The surface this antibody Fv covers on the methylamine utilization protein MauL is a set of beta strands edged by loops. Small threonine and valine side chains lie among charged ones on the strands, while the loops add a tryptophan, a proline and more charges.

The MauL sequence: MVMQTMLRVLTVSLAFALTSYALPAAADEFEVTIHHVELQDPGLKAKVGDAISFVNHADISHNLYLTYEDGQVETLDTQPPRTTKRTVLKRAGHVVVRCWIHPIIRMEFDVAAK

The starting Fv: VH: QVQLQESGPGLVKPSETLSLTCTVSGFSVKNYASHWVRQAPGKGLEWLGVIGGRGDTAYNTPFTSRLTISVDTSKNQFSLKLSSVTAADTAVYYCARIGLGYLDHWGQGTLVTVSS VL: EIVLTQSPDFQSVTPKEKVTITCRASQSVGRYLHWYQQKPDQSPKLLIKHATTLQSGIPSRFSGSGSGTDFTLTINSLEAEDAATYYCQQGYSLPTTFGQGTKLEIK

Co-folded model of the target and the binder:
Amino acid sequence: MVMQTMLRVLTVSLAFALTSYALPAAADEFEVTIHHVELQDPGLKAKVGDAISFVNHADISHNLYLTYEDGQVETLDTQPPRTTKRTVLKRAGHVVVRCWIHPIIRMEFDVAAK
Amino acid sequence: QVQLQESGPGLVKPSETLSLTCTVSGFSVKNYASHWVRQAPGKGLEWLGVIGGRGDTAYNTPFTSRLTISVDTSKNQFSLKLSSVTAADTAVYYCARIGLGYLDHWGQGTLVTVSS
Amino acid sequence: EIVLTQSPDFQSVTPKEKVTITCRASQSVGRYLHWYQQKPDQSPKLLIKHATTLQSGIPSRFSGSGSGTDFTLTINSLEAEDAATYYCQQGYSLPTTFGQGTKLEIK
Repeated sequence: MVMQTMLRVLTVSLAFALTSYALPAAADEFEVTIHHVELQDPGLKAKVGDAISFVNHADISHNLYLTYEDGQVETLDTQPPRTTKRTVLKRAGHVVVRCWIHPIIRMEFDVAAK
Repeated sequence: QVQLQESGPGLVKPSETLSLTCTVSGFSVKNYASHWVRQAPGKGLEWLGVIGGRGDTAYNTPFTSRLTISVDTSKNQFSLKLSSVTAADTAVYYCARIGLGYLDHWGQGTLVTVSS
Repeated sequence: EIVLTQSPDFQSVTPKEKVTITCRASQSVGRYLHWYQQKPDQSPKLLIKHATTLQSGIPSRFSGSGSGTDFTLTINSLEAEDAATYYCQQGYSLPTTFGQGTKLEIK
């Protein structure tokens, strides 16, 4: 009785190791670079849970914010030259990116549901 | 239900500061951009400025030296101060919430008269 | 600043008739052109957002069209309650701006 239990434990451990790697789909990461007062739109095809990194290649600071389709606002705060601000997309729908400092800045994209 | 309500003095003397508060219910001002718009009697609509929930502002160019918009997230309120007023500042003042570029919810408006 | 010019400034209209109000932007605003109705002593009410999308609760006799610089608000069969002033507004760039208004009266 004990010897059969030990043999089954060894067999289950080997099968368990083969079946335990069902990983969830990875979230996508996008990079949007900022040059002076222009965001470089890479043709975002994003979904909820994906991330965007805004990389400031300008010599001036920015303060980007996203407005989601329901009107909610996420402000990324002051972004000095040569720094990165990352956000995870929380809501599906149409999104507009602007800057509190530089009102000419505008980028739009859609976020698909998960 | 989303509601915005303006409050403050209806009469202000020239050269003094006009001060208004917008009290909000049905949404949190920390999560939305909040706007002030005014309308002189018999005239059109004039946008004054916007504030985000973290205190970031943008003002219409003619008002940059005289206008201060502030937010108090603990009270779910945002406020307007316009200094050095003249008779030209007599108007109905509205607070409003923006969607994606459109003002979907407006307060009832409050008339402020600037008179000596 | 983007200037919005409405036409006409004023129109006297018979009930049941079709009414057309235009708004021209000084530069392209894409589809970020919105229409408001304002009755005396009331705040503005959003009618149409993004040029063509009817706001919830607005009667289907109201419609919008256009993109870029030329936009139209249409009332297909005017009701007496539609006597008001109508404004267009661009939400593309700051400062956001309004047209000068179009006053409709009933004959």

Every structure and outcome here comes from comparing computed complexes, and none is measured. HC and LC mark the binder's heavy and light chains, numbered sequentially rather than by an antibody scheme. Each variant is built on the best design so far, called the parent.

As a result of HC L100Y, predicted affinity falls sharply. In the parent, HC Leu100 in CDR-H3 nestles among MauL's Thr67, Glu69, His94 and Val96. With tyrosine, the Fv cannot be placed reliably, so there are no new contacts to read. The ring may simply be too large for the space.

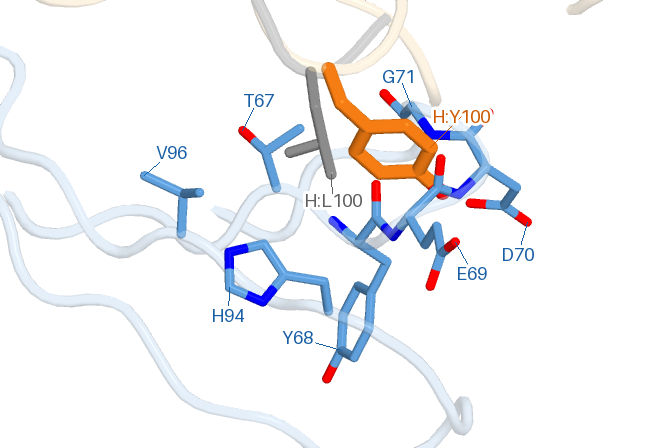
HC L100Y laid onto the parent's pose, with the old side chain gray, the new one orange, and MauL residues including Thr67, Glu69, His94 and Val96 blue. These views use one predicted model apiece and draw its polar contacts as dashes; a bond that most other predictions lack is treated as absent in the text.

Consider HC D56N + HC G99T. Relative to the parent, modelled affinity is lowered. HC Asp56 in CDR-H2 hydrogen-bonds to MauL's Asn63 and leans on its Trp100, and asparagine keeps only the tryptophan contact. In CDR-H3, threonine presses on the target's Asp70 and Gly71, where glycine hardly reached the surface. Either swap could be responsible.

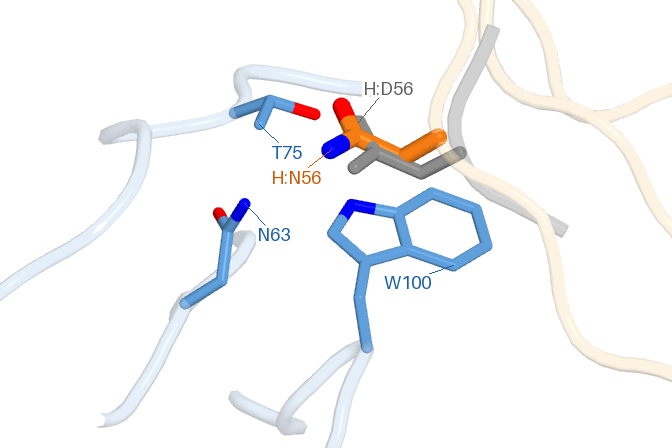
HC D56N beside MauL's Asn63, Thr75 and Trp100.

Flagging LC Y32L: it is expected to bind far more loosely than the parent. LC Tyr32 in CDR-L1 hydrogen-bonds to MauL's His94, Arg106 and Glu108 and lies against the last two. Leucine offers neither a flat ring nor a hydroxyl, and the variant finds no dependable position.

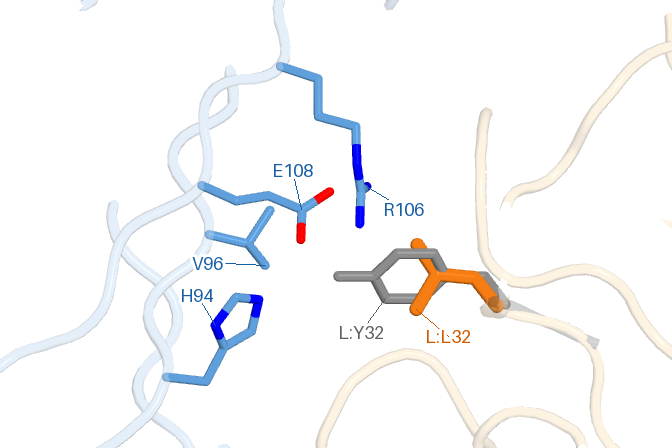
LC Y32L laid onto the parent's pose, near MauL's His94, Val96, Arg106 and Glu108.

With LC Y32T, computed affinity drops steeply. The binding arrangement is again uncertain. Threonine has a hydroxyl, but on a side chain probably too short to reach tyrosine's partners.

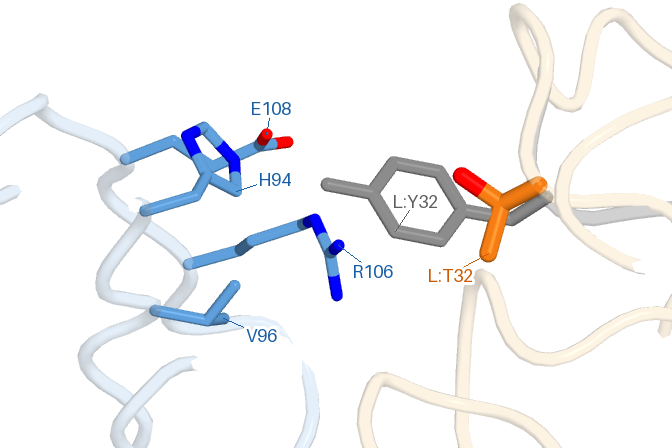
LC Y32T overlaid on the parent's pose, with MauL's His94, Val96, Arg106 and Glu108.

Take HC Y32T + HC L100N. Predicted affinity ends up far below the parent's. HC Tyr32 in CDR-H1 normally rests on MauL's Gly71 and Gln72, while HC Leu100 covers the patch around the target's Val96. Both replacements offer less nonpolar surface, a plausible cost, but no trustworthy complex emerges and their effects cannot be separated.

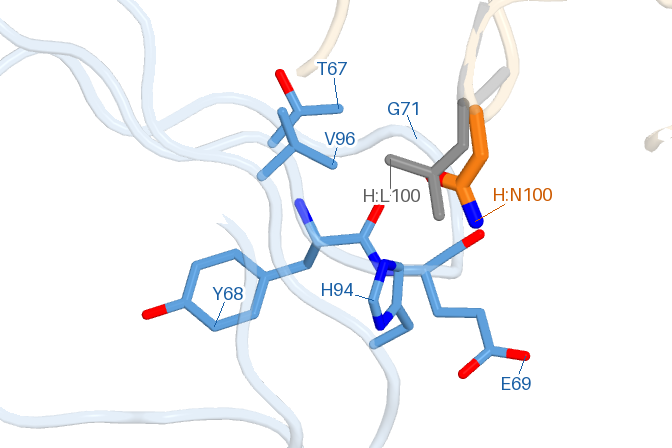
HC L100N laid onto the parent's pose, among MauL's Thr67, Glu69, His94 and Val96.

Next is HC R54K + HC G99D, predicted to be much looser than the parent. HC Arg54 in CDR-H2 contacts MauL's Thr75 and forms a salt bridge with its Asp77. Lysine keeps the charge, whereas aspartate at HC 99 would bring an acid near the target's Glu69 and Asp70. Repulsion is only a guess, since the variant has no reliable placement.

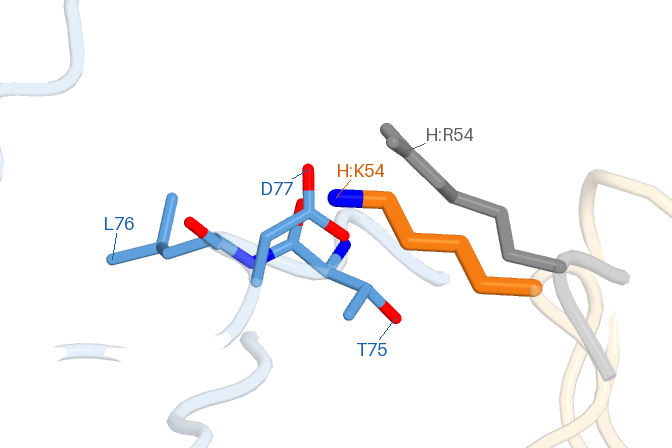
HC R54K overlaid on the parent's pose, beside MauL's Thr75, Leu76 and Asp77.

As a result of LC Y32F, modelled affinity decreases greatly. Phenylalanine keeps the ring and drops the hydroxyl, and no convincing complex forms. This suggests that the tyrosine's hydrogen bonds matter in this parent.

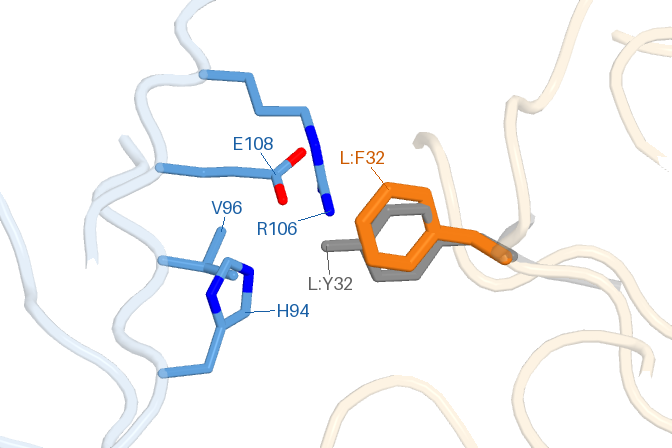
LC Y32F laid onto the parent's pose, facing MauL's His94, Val96, Arg106 and Glu108.

Consider LC P95L. Predicted affinity is raised, and this variant becomes the parent. LC Pro95 in CDR-L3 has no lasting contact with MauL, but leucine reaches the target's Pro103. Other contacts appear too: LC Leu94 meets MauL's Trp100 and Pro103, and HC Val50 meets the same tryptophan. One swap seems to settle a whole hydrophobic cluster, perhaps partly by freeing the backbone from proline's ring.

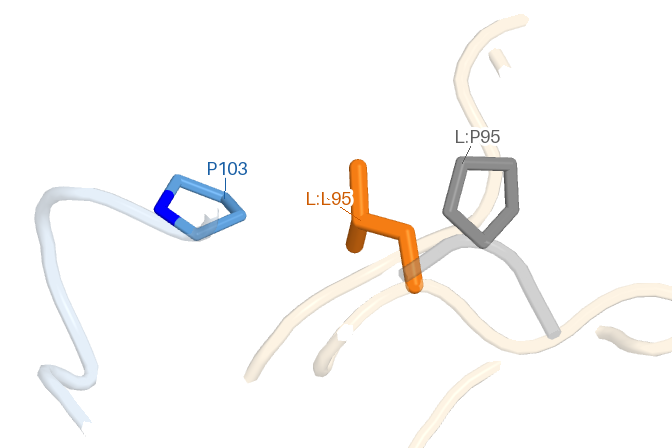
LC P95L next to MauL's Pro103.

Flagging HC R54K + LC Y32F: the pair is expected to bind more tightly than the parent, and both swaps are carried forward. Lysine retains the salt bridge to MauL's Asp77, adds packing against it and Thr75, and hydrogen-bonds to the Thr75 backbone. Phenylalanine gives up tyrosine's hydrogen bonds but still lies on the target's Val96, Arg106 and Glu108.

Both swaps appeared earlier in variants that fared badly. Possibly the cluster around LC Leu95 now makes the hydroxyl dispensable, or the lysine compensates for its loss. Neither swap can take the credit alone.

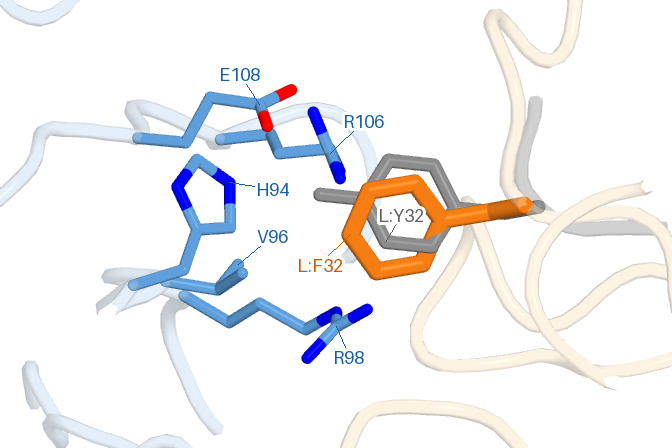
LC Y32F with MauL's His94, Val96, Arg98, Arg106 and Glu108.

With HC D56F + LC Y92Q, computed affinity decreases. Phenylalanine spreads over MauL's Asn63, Thr75 and Trp100 but cannot make aspartate's hydrogen bond to Asn63. In CDR-L3, glutamine preserves the backbone hydrogen bonds to the target's Arg98 and Arg106 and adds a side-chain bond to Arg106. The extra contacts apparently do not repay the loss of the aspartate, the tyrosine ring or both.

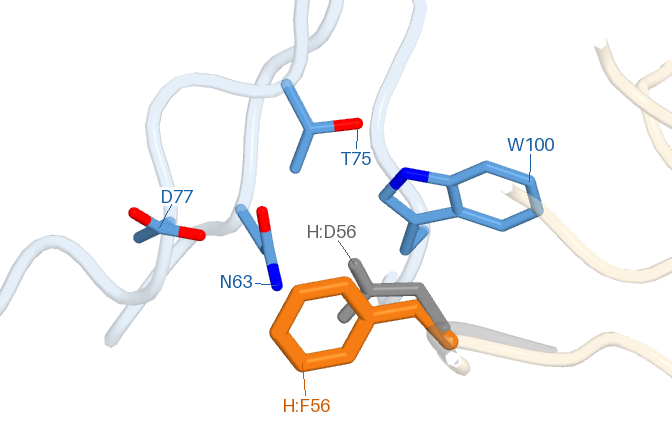
HC D56F among MauL's Asn63, Thr75, Asp77 and Trp100.

Take HC G52W. Against the parent, predicted affinity is greatly lowered. HC Gly52 in CDR-H2 only grazes MauL's Trp100, and the new tryptophan lies against both that residue and the target's Val73. But HC Lys54 and HC Asp56 lose their hydrogen bonds, and LC Leu94 parts from MauL's Trp100. The bulky ring likely wedges its neighbours away.

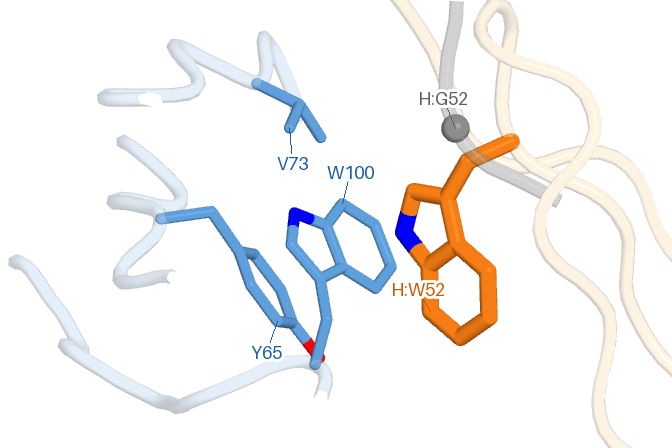
HC G52W near MauL's Tyr65, Val73 and Trp100.

Next is HC I98E, modelled as tighter than the parent and kept from here on. Isoleucine at this CDR-H3 position just brushes MauL's Gly71, and glutamate brushes both Gly71 and Arg98. Attraction to that arginine is a reasonable inference, though such faint contacts do not explain the gain.

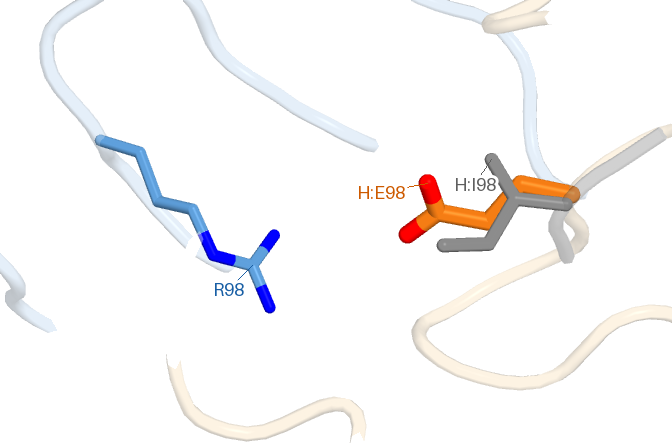
HC I98E and MauL's Arg98.

As a result of HC D56T + LC L94Y, predicted affinity falls a long way. Threonine stays against MauL's Trp100 but loses the bond to Asn63. Tyrosine keeps leucine's contacts with the target's Trp100 and Pro103 and hydrogen-bonds to the Trp100 backbone. Elsewhere, MauL's Arg98 gains a salt bridge to HC Glu98 but loses its bond to the LC Tyr92 backbone, and HC Lys54 no longer rests on the target's Thr75. The interface seems to shift, and either swap could be the cause.

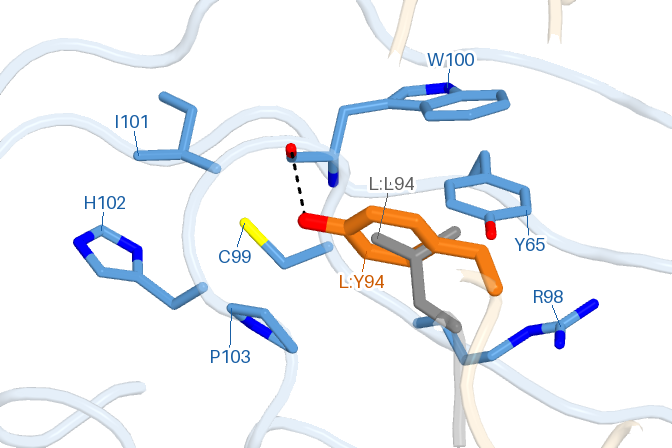
LC L94Y beside MauL's Tyr65 and the stretch from Arg98 to Pro103.

Consider LC L94I. Modelled affinity is neither clearly raised nor lowered, so the parent stays. Isoleucine covers MauL's Trp100 and Pro103 as leucine does, and also reaches its Tyr65 with no evident benefit.

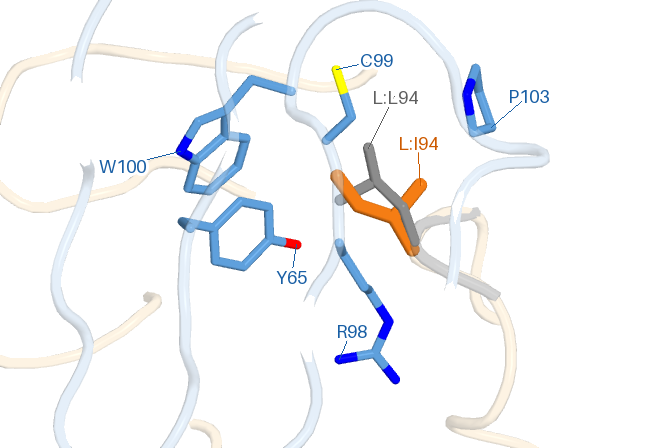
LC L94I with MauL's Tyr65, Trp100 and Pro103.

Flagging LC S93D: its predicted binding is about the same as the parent's, and it is not kept. Serine and aspartate alike only skim MauL's Arg98 and Pro103 from this CDR-L3 position, and the added charge forms no salt bridge.

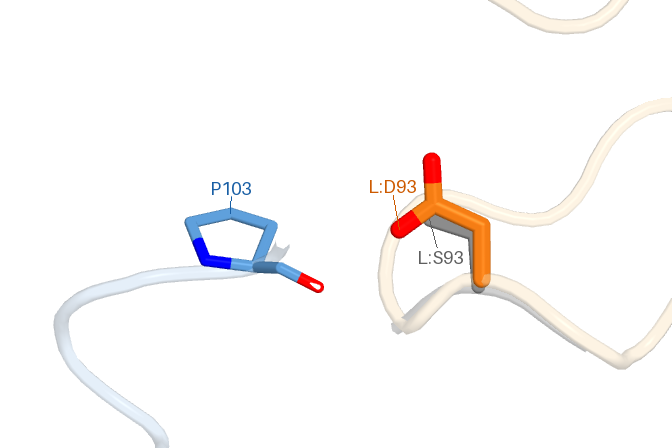
LC S93D near MauL's Pro103.

With LC S93F, computed affinity holds, and the parent is unchanged. Phenylalanine reaches further than serine, onto MauL's Ile104 and Arg106, and LC Tyr92 gains a hydrogen bond to that arginine. Meanwhile LC Phe32 loses touch with the target's Glu108, so the changes may cancel.

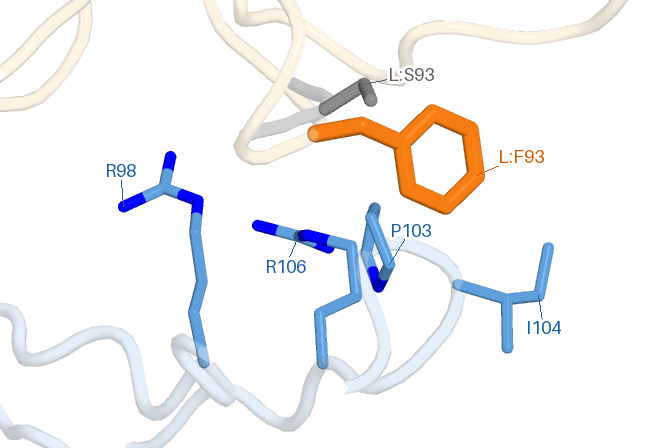
LC S93F among MauL's Arg98, Pro103, Ile104 and Arg106.

Take HC Y32N + HC A33G, both in CDR-H1. Relative to the parent, predicted affinity is lowered. Asparagine trades tyrosine's contact with MauL's Gly71 and Gln72 for a hydrogen bond to the Gly71 backbone, and HC Asn31 now meets Gln72. Glycine, like alanine, scarcely contacts the target's Val73. The lost ring or a floppier loop could account for the decline.

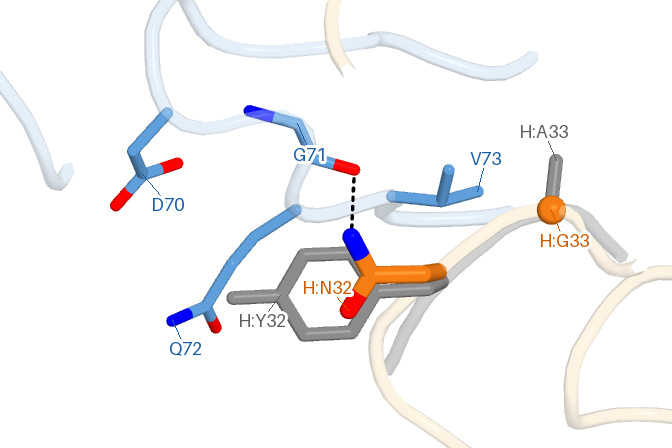
HC Y32N + HC A33G along MauL's Asp70, Gly71, Gln72 and Val73.

The best design overall carries HC R54K + HC I98E + LC Y32F + LC P95L. It is predicted to bind far better than the start, with a confidently modelled interface.

Its sequence: VH: QVQLQESGPGLVKPSETLSLTCTVSGFSVKNYASHWVRQAPGKGLEWLGVIGGKGDTAYNTPFTSRLTISVDTSKNQFSLKLSSVTAADTAVYYCAREGLGYLDHWGQGTLVTVSS VL: EIVLTQSPDFQSVTPKEKVTITCRASQSVGRFLHWYQQKPDQSPKLLIKHATTLQSGIPSRFSGSGSGTDFTLTINSLEAEDAATYYCQQGYSLLTTFGQGTKLEIK

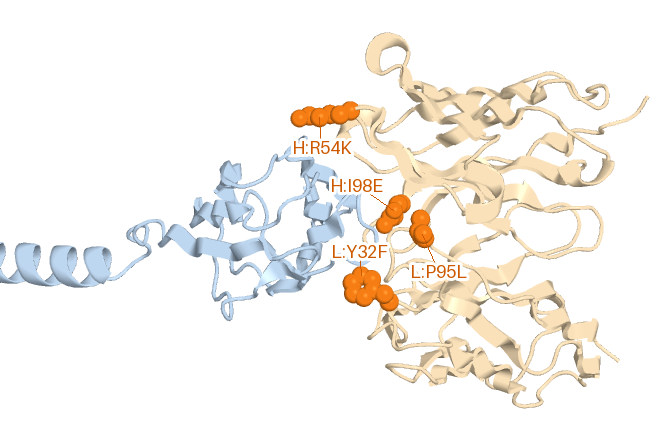
The whole final complex, with MauL pale blue, the Fv pale orange and the side chains that differ from the start as orange spheres.

For this face of MauL, the predictions favor aliphatic side chains against the target's Trp100 and Pro103: leucine at LC 95, and leucine or isoleucine at LC 94. They also favor leucine at HC 100 and an aromatic ring at LC 32, where phenylalanine does well only alongside LC Leu95 and HC Lys54. Paired swaps suggest keeping the tyrosines at HC 32 and LC 92.

Among polar positions, they favor a positive charge at HC 54 for MauL's Asp77, aspartate at HC 56 for its Asn63 (again judged from paired swaps), and glutamate at HC 98 near its Arg98. Backbone hydrogen bonds tie HC Asn31 to the target's Val73, and LC Gly91 and LC Tyr92 to its Arg98. LC 93 is tolerant. The predictions disfavor a bulky ring at HC 52 or HC 100, small nonaromatic residues at LC 32, and new contacts that displace the hydrogen bonds of CDR-H2.